# Antibody design against a bacterial DUF4911 protein

Target, a bacterial DUF4911 domain-containing protein: MQLFHFIIRVPKEHSSFIYFQMEACEGLGFYSTLEFIPGQSFRDIDIKGPIEFKEETLDLLNGLKKSTKLEFLKDEVIIDS

Starting antibody Fv, each chain numbered sequentially: VH: QVQLVQSGAEVKKPGSSVKVSCKASGGTVKVRALSWVRQAPGQGLEWMGWILFRSGLANYAQKFQGRVIITADESSNTAYMELNSLKSEDTAVYYCAKIVARIDRGGGPGVYWYLDIWGQGTMVTVSS VL: DIVLTQTPLSLPVSLGDQASISCRSSQSLLNSNGNSYLHWYLQKPGQSPKLLIYKVSNRASGVPDRFSGSGSGTDFTLKISRVEAEDLGVYFCSQTLSYETATFGAGTKLELK

In silico complex, binder last:
Amino acid sequence: MQLFHFIIRVPKEHSSFIYFQMEACEGLGFYSTLEFIPGQSFRDIDIKGPIEFKEETLDLLNGLKKSTKLEFLKDEVIIDS
Amino acid sequence: QVQLVQSGAEVKKPGSSVKVSCKASGGTVKVRALSWVRQAPGQGLEWMGWILFRSGLANYAQKFQGRVIITADESSNTAYMELNSLKSEDTAVYYCAKIVARIDRGGGPGVYWYLDIWGQGTMVTVSS
Amino acid sequence: DIVLTQTPLSLPVSLGDQASISCRSSQSLLNSNGNSYLHWYLQKPGQSPKLLIYKVSNRASGVPDRFSGSGSGTDFTLKISRVEAEDLGVYFCSQTLSYETATFGAGTKLELK
């Protein structure tokens, strides 16, 4: 099965907004926070989901670029085996 | 349909703590987030905080910061609210309620939430 | 904290009357997308609250069309076109402008004259 895979970078003060949306709302992928150094001003967030959820997840993330510094570090499709 | 079933009424002394449970059962949709709201006798509703079940991320109303701890156990579909250093003014009915969060797409990103299913309430009485 | 002020606190009515309940916010509830994140709940005597209207004007499932909500920014209104006995209770407005928190108005008691 195909999964979309993003890694994004956001300021740490905006990461909880991502977490709330990903967990509380339906139809998005799931996330995990990648390793960070204490005091680091940003968070790298690994986001994966079924390819069917890619478009809605991407629309959300692109919309957030208007209000936060959000960078895509990775945008790929992976095979879950 | 999902139901939220809370633990039974409690009588507590000032200075003690109370821990109220809220178990989600029924329905096919997993509960992702809950709020806790209290209501003193004859008074209005007061939001206390919310919890996300999977991550354990919680946030609290400023009034309760430092006295309230909200937790969840995803495997048992149960959330807990612990209120410490109880005072007589903490006498209230304590409700848990299911968060429905919606992404709002009008001219920019937004998220809002509301409480669609409420538990039956737990009366906590604080008296000497 | 965002304070919601409801008026009136008590609203005596006869069955069949139109009722109007105001909720005013200490700060604008507009999101940058132009929508206001204001919701209404009804608590009937001896019951838990239940959702009535979300995001200003959207009726929850099973809520009759005699209930309508309107407003934007700081001023919001709940109207009941013809009050029925099952409409009696306390109405609360609530806001979730920031996802992090919520507040409630003090409530408006709809009661028979």
């Amino acid at each position: 099965m195909q999964l979309f895979h993003f890694i994004i970078r956001v300021p740490k003060e905006h990461s909880s907004f991502i977490y709330f949306q990903m967990e509380a709302c339906e139809g998005l992928g799931f996330y995990s926070t990648l390793e960070f150094i204490p005091g680091q001003s940003f968070r790298d967030i690994d986001i994966k989901g079924p390819i069917e959820f890619k478009e809605e997840t991407l629309d959300l993330l692109n919309g957030l670029k208007k209000s936060t510094k959000l960078e895509f570090l990775k945008d790929e499709v992976i095979i879950d085996s | 349909q999902v139901q939220l079933v809370q633990s039974g009424a409690e009588v507590k002394k000032p200075g003690s703590s109370v821990k109220v449970s809220c178990k989600a059962s029924g329905g096919t949709v997993k509960v992702r987030a809950l709020s806790w709201v209290r209501q003193a006798p004859g008074q209005g509703l007061e939001w206390m905080g919310w919890i996300l079940f999977r991550s354990g991320l919680a946030n609290y109303a400023q009034k309760f910061q430092g006295r309230v701890i909200i937790t969840a156990d995803e495997s048992s579909n149960t959330a807990y609210m612990e209120l410490n250093s109880l005072k007589s003014e903490d006498t209230a009915v304590y409700y848990c309620a299911k968060i429905v969060a919606r992404i709002d797409r009008g001219g920019g990103p937004g998220v809002y939430w509301y409480l669609d299913i409420w538990g039956q309430g737990t009366m906590v009485t604080v008296s000497s | 904290d965002i304070v919601l002020t409801q008026t009136p606190l008590s609203l005596p009515v006869s069955l069949g009357d139109q009722a109007s309940i105001s909720c005013r916010s200490s700060q604008s509830l507009l999101n940058s997308n132009g929508n206001s994140y204001l919701h209404w709940y009804l608590q009937k005597p001896g019951q838990s609250p239940k959702l009535l209207i979300y995001k200003v004007s959207n009726r929850a499932s099973g809520v009759p069309d005699r209930f309508s909500g309107s407003g934007s920014g700081t001023d919001f209104t709940l109207k009941i076109s013809r009050v029925e006995a099952e409409d009696l209770g306390v109405y609360f407005c609530s806001q979730t402008l920031s996802y992090e928190t919520a507040t409630f108005g003090a409530g408006t008691k709809l009661e028979l004259k």

All structures and binding effects here are computed and would need experiments to confirm them.

## Design 1

Q: In light CDR3, Tyr99 lies against target Ser16, Phe17 and Phe20 and hydrogen-bonds to Phe17's backbone, while Glu100 has no steady contact. What does p.Tyr99Asp/p.Glu100Ser do?

A: Predicted binding is stronger, and both edits are kept. Asp99 touches target Phe17 and Ser100 grazes it. The smaller side chains may let the heavy chain resettle: it loses some contacts but gains others, including a hydrogen bond from Ser55 to target Tyr31.

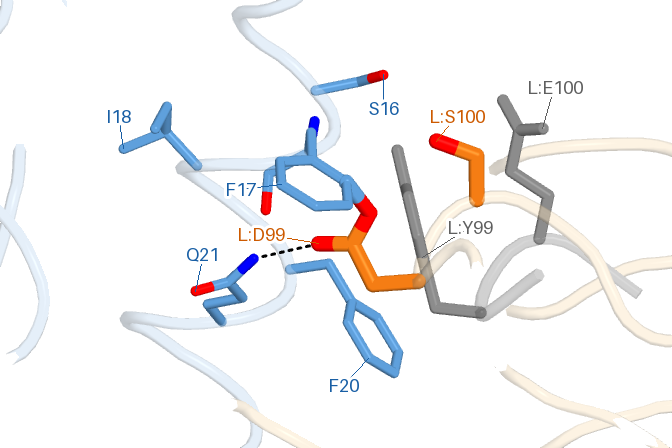
Light p.Tyr99Asp/p.Glu100Ser near target Ser16, Phe17 and Phe20, with old side chains gray, new ones orange and target residues blue. Each close-up shows one of several predicted models, with close polar atoms joined by dashes; the text follows the consensus of the predictions, so the two can differ.

## Design 2

Q: Heavy Ile103 (CDR3) touches target Cys25, Leu28 and Glu56. How does p.Ile103Arg compare?

A: It ranks about level, so the parent sequence stays. Arg103 forms salt bridges with target Glu56 and Asp59, but heavy Arg105 loses its bridge to Asp59, suggesting that the arginines compete.

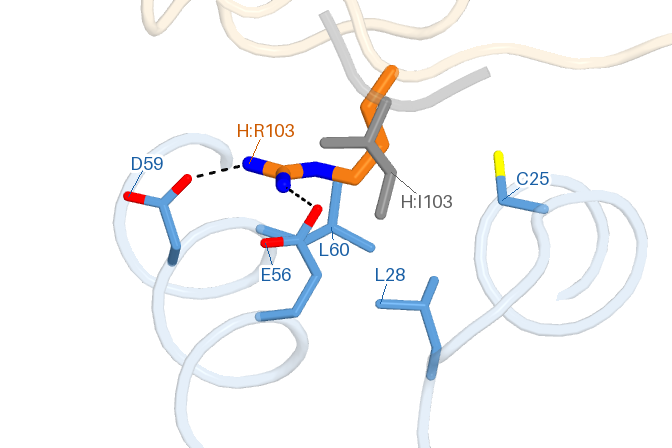
Heavy p.Ile103Arg near target Cys25, Glu56 and Asp59.

## Design 3

Q: In heavy CDR3, Ile99 and Trp113 contact target Phe20, Ile103 touches Cys25, Leu28 and Glu56, and Arg105 pairs with Glu56 and Asp59. What about p.Ile99Tyr/p.Ile103Arg/p.Arg105Tyr/p.Trp113Tyr?

A: This design ranks higher and becomes the parent sequence. Tyr99 and Tyr113 meet target Phe20, Arg103 forms a salt bridge with Glu56, and Tyr105 hydrogen-bonds to Glu56. Arginine may suit this acidic patch better with a neutral neighbor, though no edit can be credited alone.

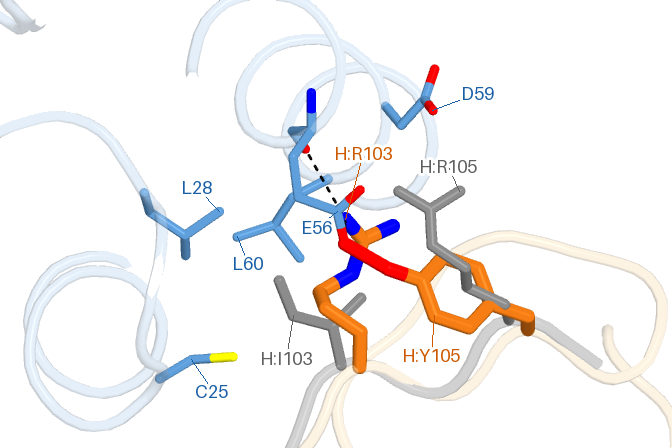
Heavy p.Ile103Arg/p.Arg105Tyr near target Glu56, Asp59 and Leu60.

## Design 4

Q: Heavy Val31 (CDR1) makes no lasting target contact. Does p.Val31Ile matter?

A: Predicted binding is essentially unchanged, and the edit is dropped. Ile31 also stays clear of the target, which probably explains the tie.

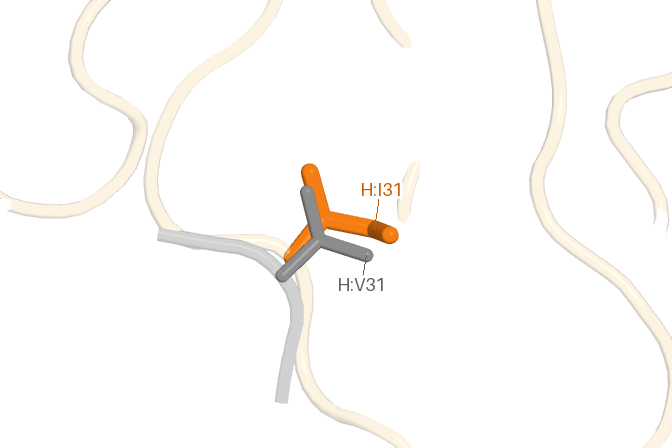
Heavy p.Val31Ile, with no target residue close enough to draw.

## Design 5

Q: Heavy Arg32 (CDR1) contacts target Glu23, Ala24 and Glu26; Leu52 (CDR2) touches Tyr19, Phe20 and Glu23; Pro109 (CDR3) meets Asp59 and Gly63. Light Asp99 brushes target Phe17. What follows heavy p.Arg32His/p.Leu52Ala/p.Pro109Thr with light p.Asp99Glu?

A: The calculation strongly disfavors the set and finds no reliable binding arrangement. Shortening residues 32 and 52 may remove support around target Glu23, but the effects cannot be separated.

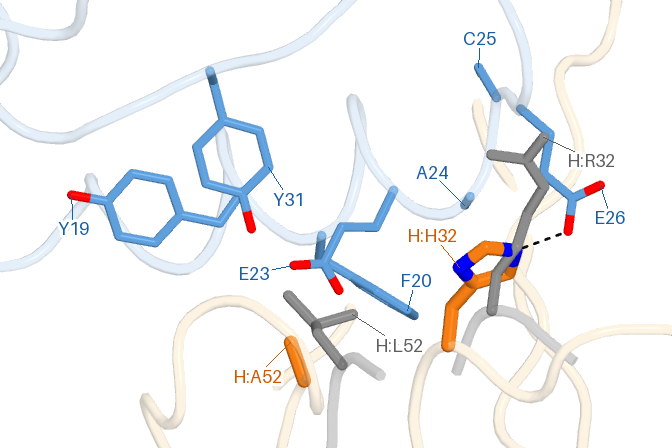
Heavy p.Arg32His/p.Leu52Ala near target Tyr19, Phe20 and Glu23.

## Design 6

Q: Heavy Arg32 hydrogen-bonds to the backbone of target Glu23, and heavy Trp50 (CDR2) rests on target Ser16 and Phe20. How does p.Arg32Trp/p.Trp50Thr fare?

A: It ranks far lower, with no dependable model of the complex. Losing a positive charge beside acidic residues, or an aromatic ring against Phe20, could be responsible.

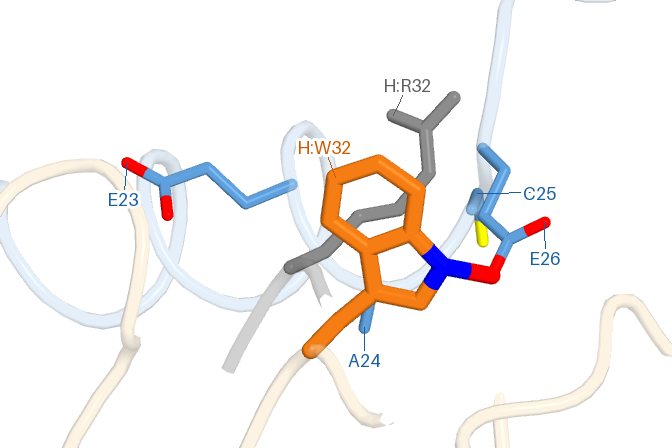
Heavy p.Arg32Trp near target Glu23, Ala24 and Glu26.

## Design 7

Q: Heavy Pro109 sits against target Asp59 and Gly63. What is the effect of p.Pro109Arg?

A: The edit is computed to be favorable and joins the parent sequence. Arg109 lies against target Phe17, and heavy Gly108 gains a backbone hydrogen bond to target Ser67. Removing the rigid proline may let the loop adjust, and arginine's flat end suits aromatic rings.

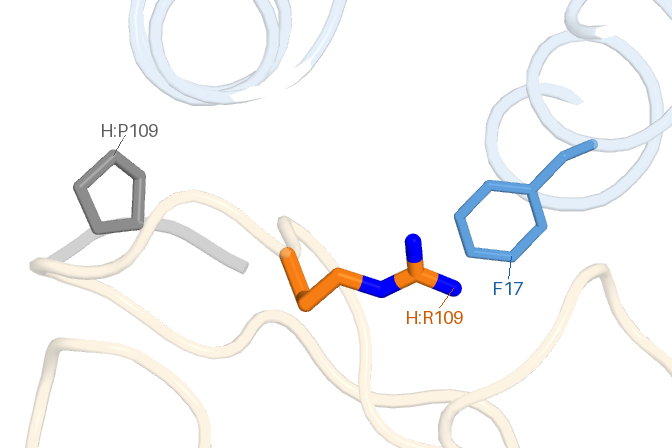
Heavy p.Pro109Arg near target Phe17, with the old binder laid onto the new pose.

## Design 8

Q: Heavy Tyr99 touches target Phe20, while heavy Tyr105 contacts target Asp59 and hydrogen-bonds to Glu56. What does p.Tyr99Phe/p.Tyr105Lys do?

A: Predicted binding is much weaker. Phe99 meets target Phe20 and Ala24, and Lys105 forms a salt bridge with Glu56, but its Asp59 contact and the hydrogen bond to Ser67 disappear. Charge pairing may not replace the ring's packing, although either edit could be responsible.

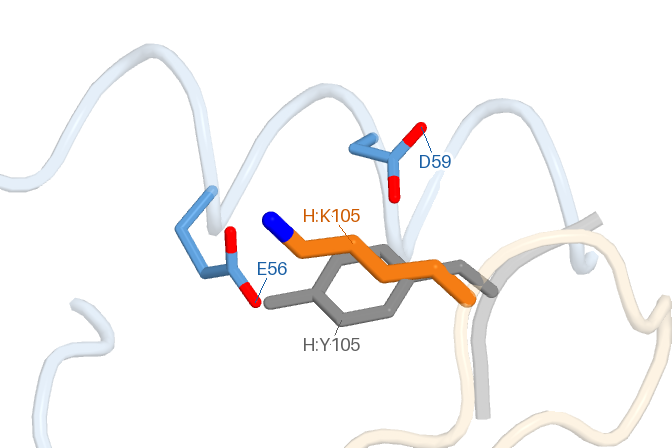
Heavy p.Tyr105Lys near target Glu56 and Asp59.

## Design 9

Q: In heavy CDR2, Phe53 and Arg54 make backbone hydrogen bonds to target Glu23. Arg54 also touches target Phe30 and bonds to Tyr31's backbone. How does p.Phe53Leu/p.Arg54Tyr rank?

A: Far lower, and its placement on the target is uncertain. Tyrosine probably cannot reproduce arginine's hydrogen bonding, though the Phe53 edit may contribute.

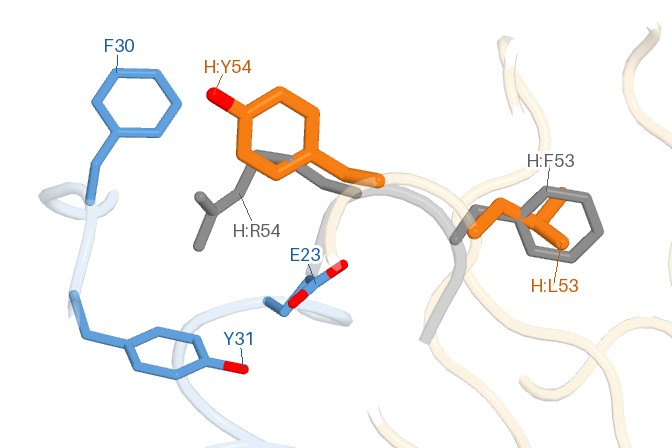
Heavy p.Phe53Leu/p.Arg54Tyr laid onto the earlier design's pose, near target Glu23, Phe30 and Tyr31.

## Design 10

Q: Heavy Val111 (CDR3) nestles against target Gln21 and Cys25, with a backbone hydrogen bond to Gln21. What happens with p.Val111Ala?

A: The calculation disfavors it. Ala111 keeps the hydrogen bond but loses the packing, suggesting that valine's branches fill useful space.

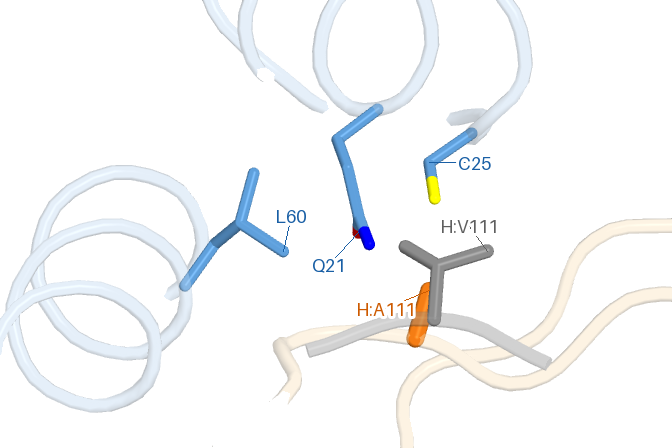
Heavy p.Val111Ala near target Gln21, Cys25 and Leu60.

## Design 11

Q: Heavy Leu52 contacts target Tyr19, Phe20 and Glu23; Arg54 meets Glu23, Phe30 and Tyr31; Tyr105 touches Glu56 and Asp59. Light Ser100 now touches target Phe17 and Phe20. What about heavy p.Leu52Thr/p.Arg54Leu/p.Tyr105His with light p.Ser100Glu?

A: The combination is computed to be very unfavorable, and no trustworthy complex emerges. Lost CDR2 packing and hydrogen bonding are plausible causes among several.

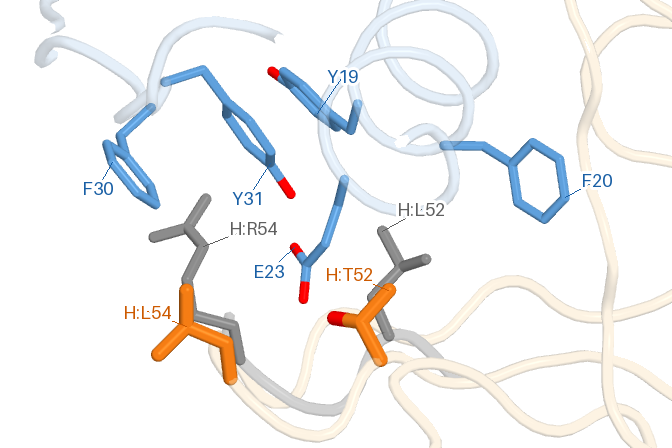
Heavy p.Leu52Thr/p.Arg54Leu laid onto the earlier design's pose, near target Tyr19, Glu23 and Tyr31.

## Design 12

Q: Heavy Tyr113 lies against target Phe17 and Phe20. What does removing its hydroxyl, p.Tyr113Phe, do?

A: Predicted binding is weaker. Phe113 keeps target Phe20 but trades Phe17 for Gln21, Ala24 and Cys25, and heavy Tyr105 loses its hydrogen bond to target Glu56. The hydroxyl may help position the ring, and with it the loop.

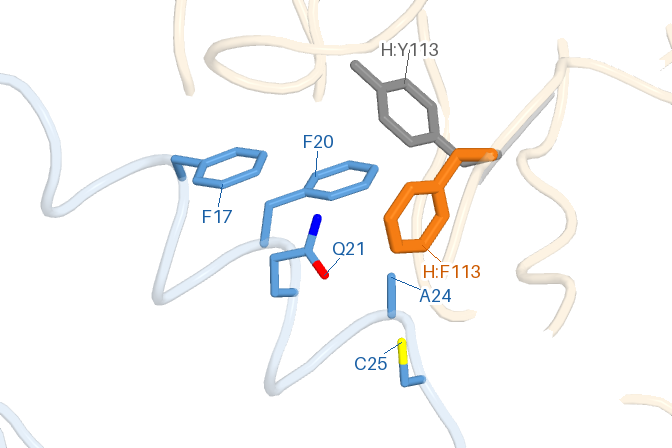
Heavy p.Tyr113Phe near target Phe17, Phe20 and Gln21.

## Design 13

Q: Heavy Arg54 spans target Glu23, Phe30 and Tyr31. How does the charge-preserving p.Arg54Lys compare?

A: It ranks much lower. Lys54 retains only the backbone hydrogen bond to target Glu23, and heavy CDR3 loses bonds to target Gln21 and Ser67. Arginine's broad, hydrogen-bonding guanidinium group seems to supply something that charge alone cannot.

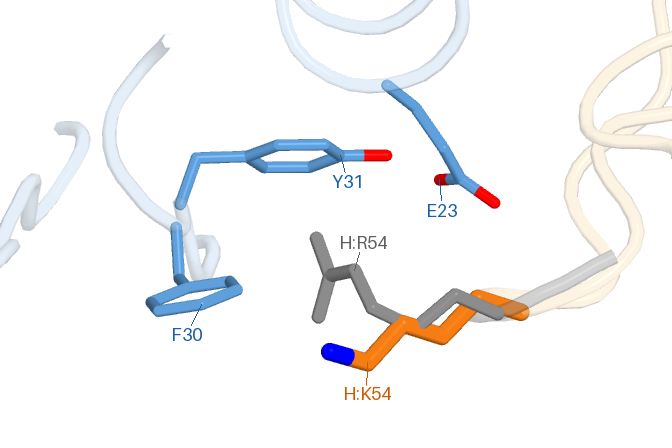
Heavy p.Arg54Lys near target Glu23, Phe30 and Tyr31.

## Design 14

Q: Heavy Arg103 pairs with target Glu56 and Asp59 and touches Cys25 and Leu60. Heavy Gly108's backbone bonds to target Ser67. What follows p.Arg103Phe/p.Gly108Arg?

A: Predicted binding is far weaker, with no convincing docked structure. Phenylalanine cannot form salt bridges, and replacing glycine may strain the loop, so either could contribute.

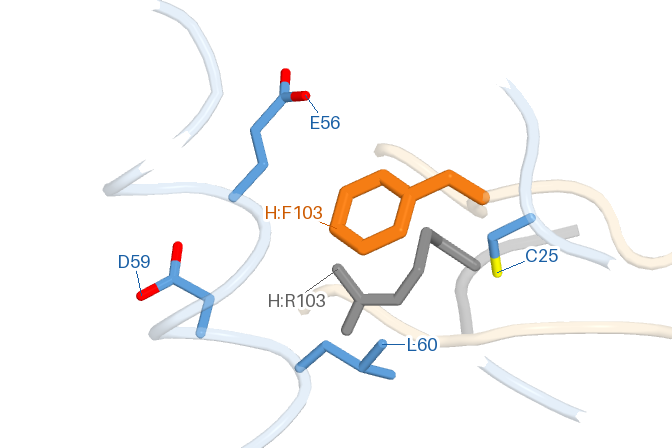
Heavy p.Arg103Phe near target Glu56, Asp59 and Leu60.

## Design 15

Q: Heavy Tyr105 contacts target Glu56 and Asp59, and light Asp99 touches target Phe17. How does heavy p.Tyr105Lys with light p.Asp99Ile fare?

A: The pair is strongly disfavored by the calculation, which leaves the binding arrangement unresolved. Its sharing Lys105 with design 8 casts suspicion on that edit without isolating it.

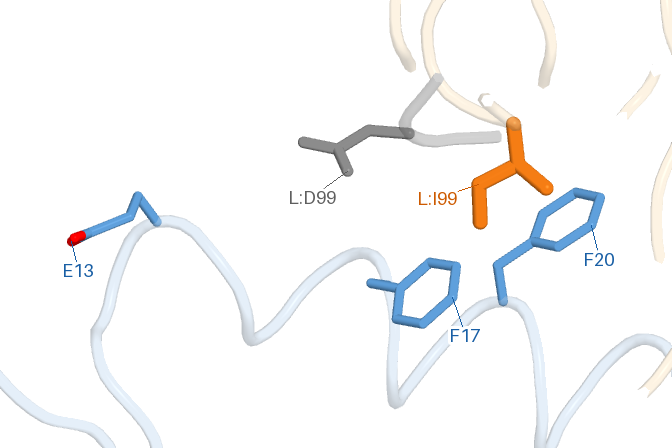
Light p.Asp99Ile near target Glu13, Phe17 and Phe20.

## Design 16

Q: Heavy Arg32 meets target Glu23, Ala24 and Glu26, while heavy Trp50 covers target Ser16 and Phe20. What does p.Arg32Trp/p.Trp50Val do?

A: This design ranks far lower and cannot be placed reliably. As in design 6, a bulky residue 32 accompanies a small residue 50, so the cause remains ambiguous.

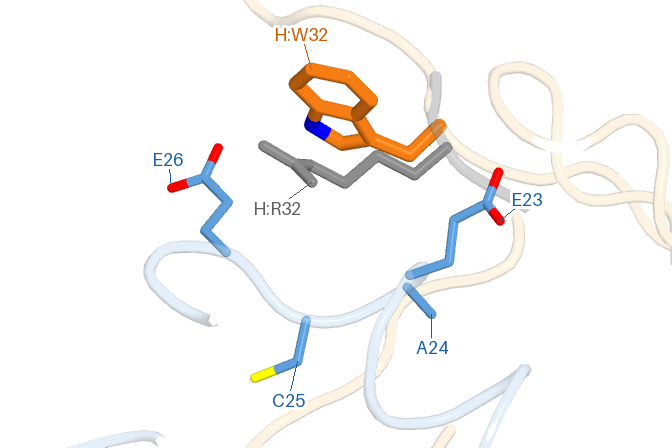
Heavy p.Arg32Trp laid onto the earlier design's pose, near target Glu23, Ala24 and Glu26.

## Design 17

Q: Heavy Phe53's backbone bonds to target Glu23, and light Ser100 touches target Phe17 and Phe20. What about heavy p.Phe53Ser with light p.Ser100Arg?

A: These edits are computed to be highly unfavorable, yielding no credible complex. Arginine may crowd the target's rings, or Phe53 may be needed to shape its loop.

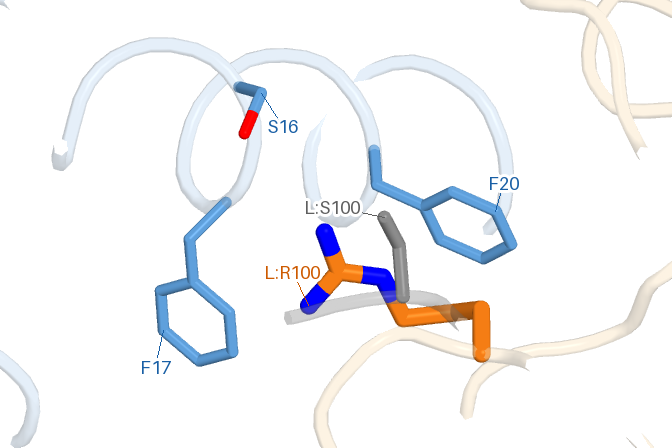
Light p.Ser100Arg near target Ser16, Phe17 and Phe20.

## What the predictions favor

Design 7 is the best overall and ranks far higher than the start. It carries heavy p.Ile99Tyr/p.Ile103Arg/p.Arg105Tyr/p.Pro109Arg/p.Trp113Tyr and light p.Tyr99Asp/p.Glu100Ser.

Final sequence: VH: QVQLVQSGAEVKKPGSSVKVSCKASGGTVKVRALSWVRQAPGQGLEWMGWILFRSGLANYAQKFQGRVIITADESSNTAYMELNSLKSEDTAVYYCAKYVARRDYGGGRGVYYYLDIWGQGTMVTVSS VL: DIVLTQTPLSLPVSLGDQASISCRSSQSLLNSNGNSYLHWYLQKPGQSPKLLIYKVSNRASGVPDRFSGSGSGTDFTLKISRVEAEDLGVYFCSQTLSDSTATFGAGTKLELK

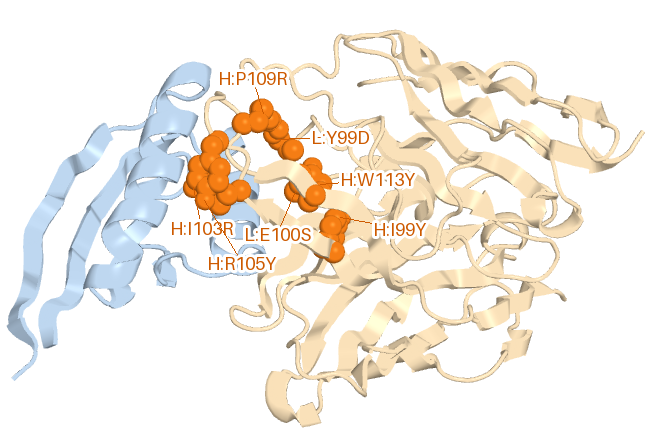
The final complex, with the target pale blue, the binder pale orange and side chains that differ from the start as orange spheres.

The predictions favor covering the target helix bearing Phe17 and Phe20 with aromatic and aliphatic side chains: heavy Trp50, Leu52, Tyr99, Val111 and Tyr113, joined by Arg109. Small residues at light 99 and 100 complete that face. Around target Glu23 and the Phe30–Tyr31 strand, the modelled interface relies on hydrogen bonds from heavy Arg32, Arg54 and Ser55. On the helix bearing target Glu56 and Asp59, it favors heavy Arg103 beside neutral Tyr105, with Gly108 reaching target Ser67.

Single edits give the clearest warnings: the calculation disfavors lysine at heavy 54, alanine at 111 and phenylalanine at 113. Replacing heavy Arg32, Trp50, Leu52 or Phe53, or placing lysine at 105, also looks risky, though that evidence comes only from combined edits.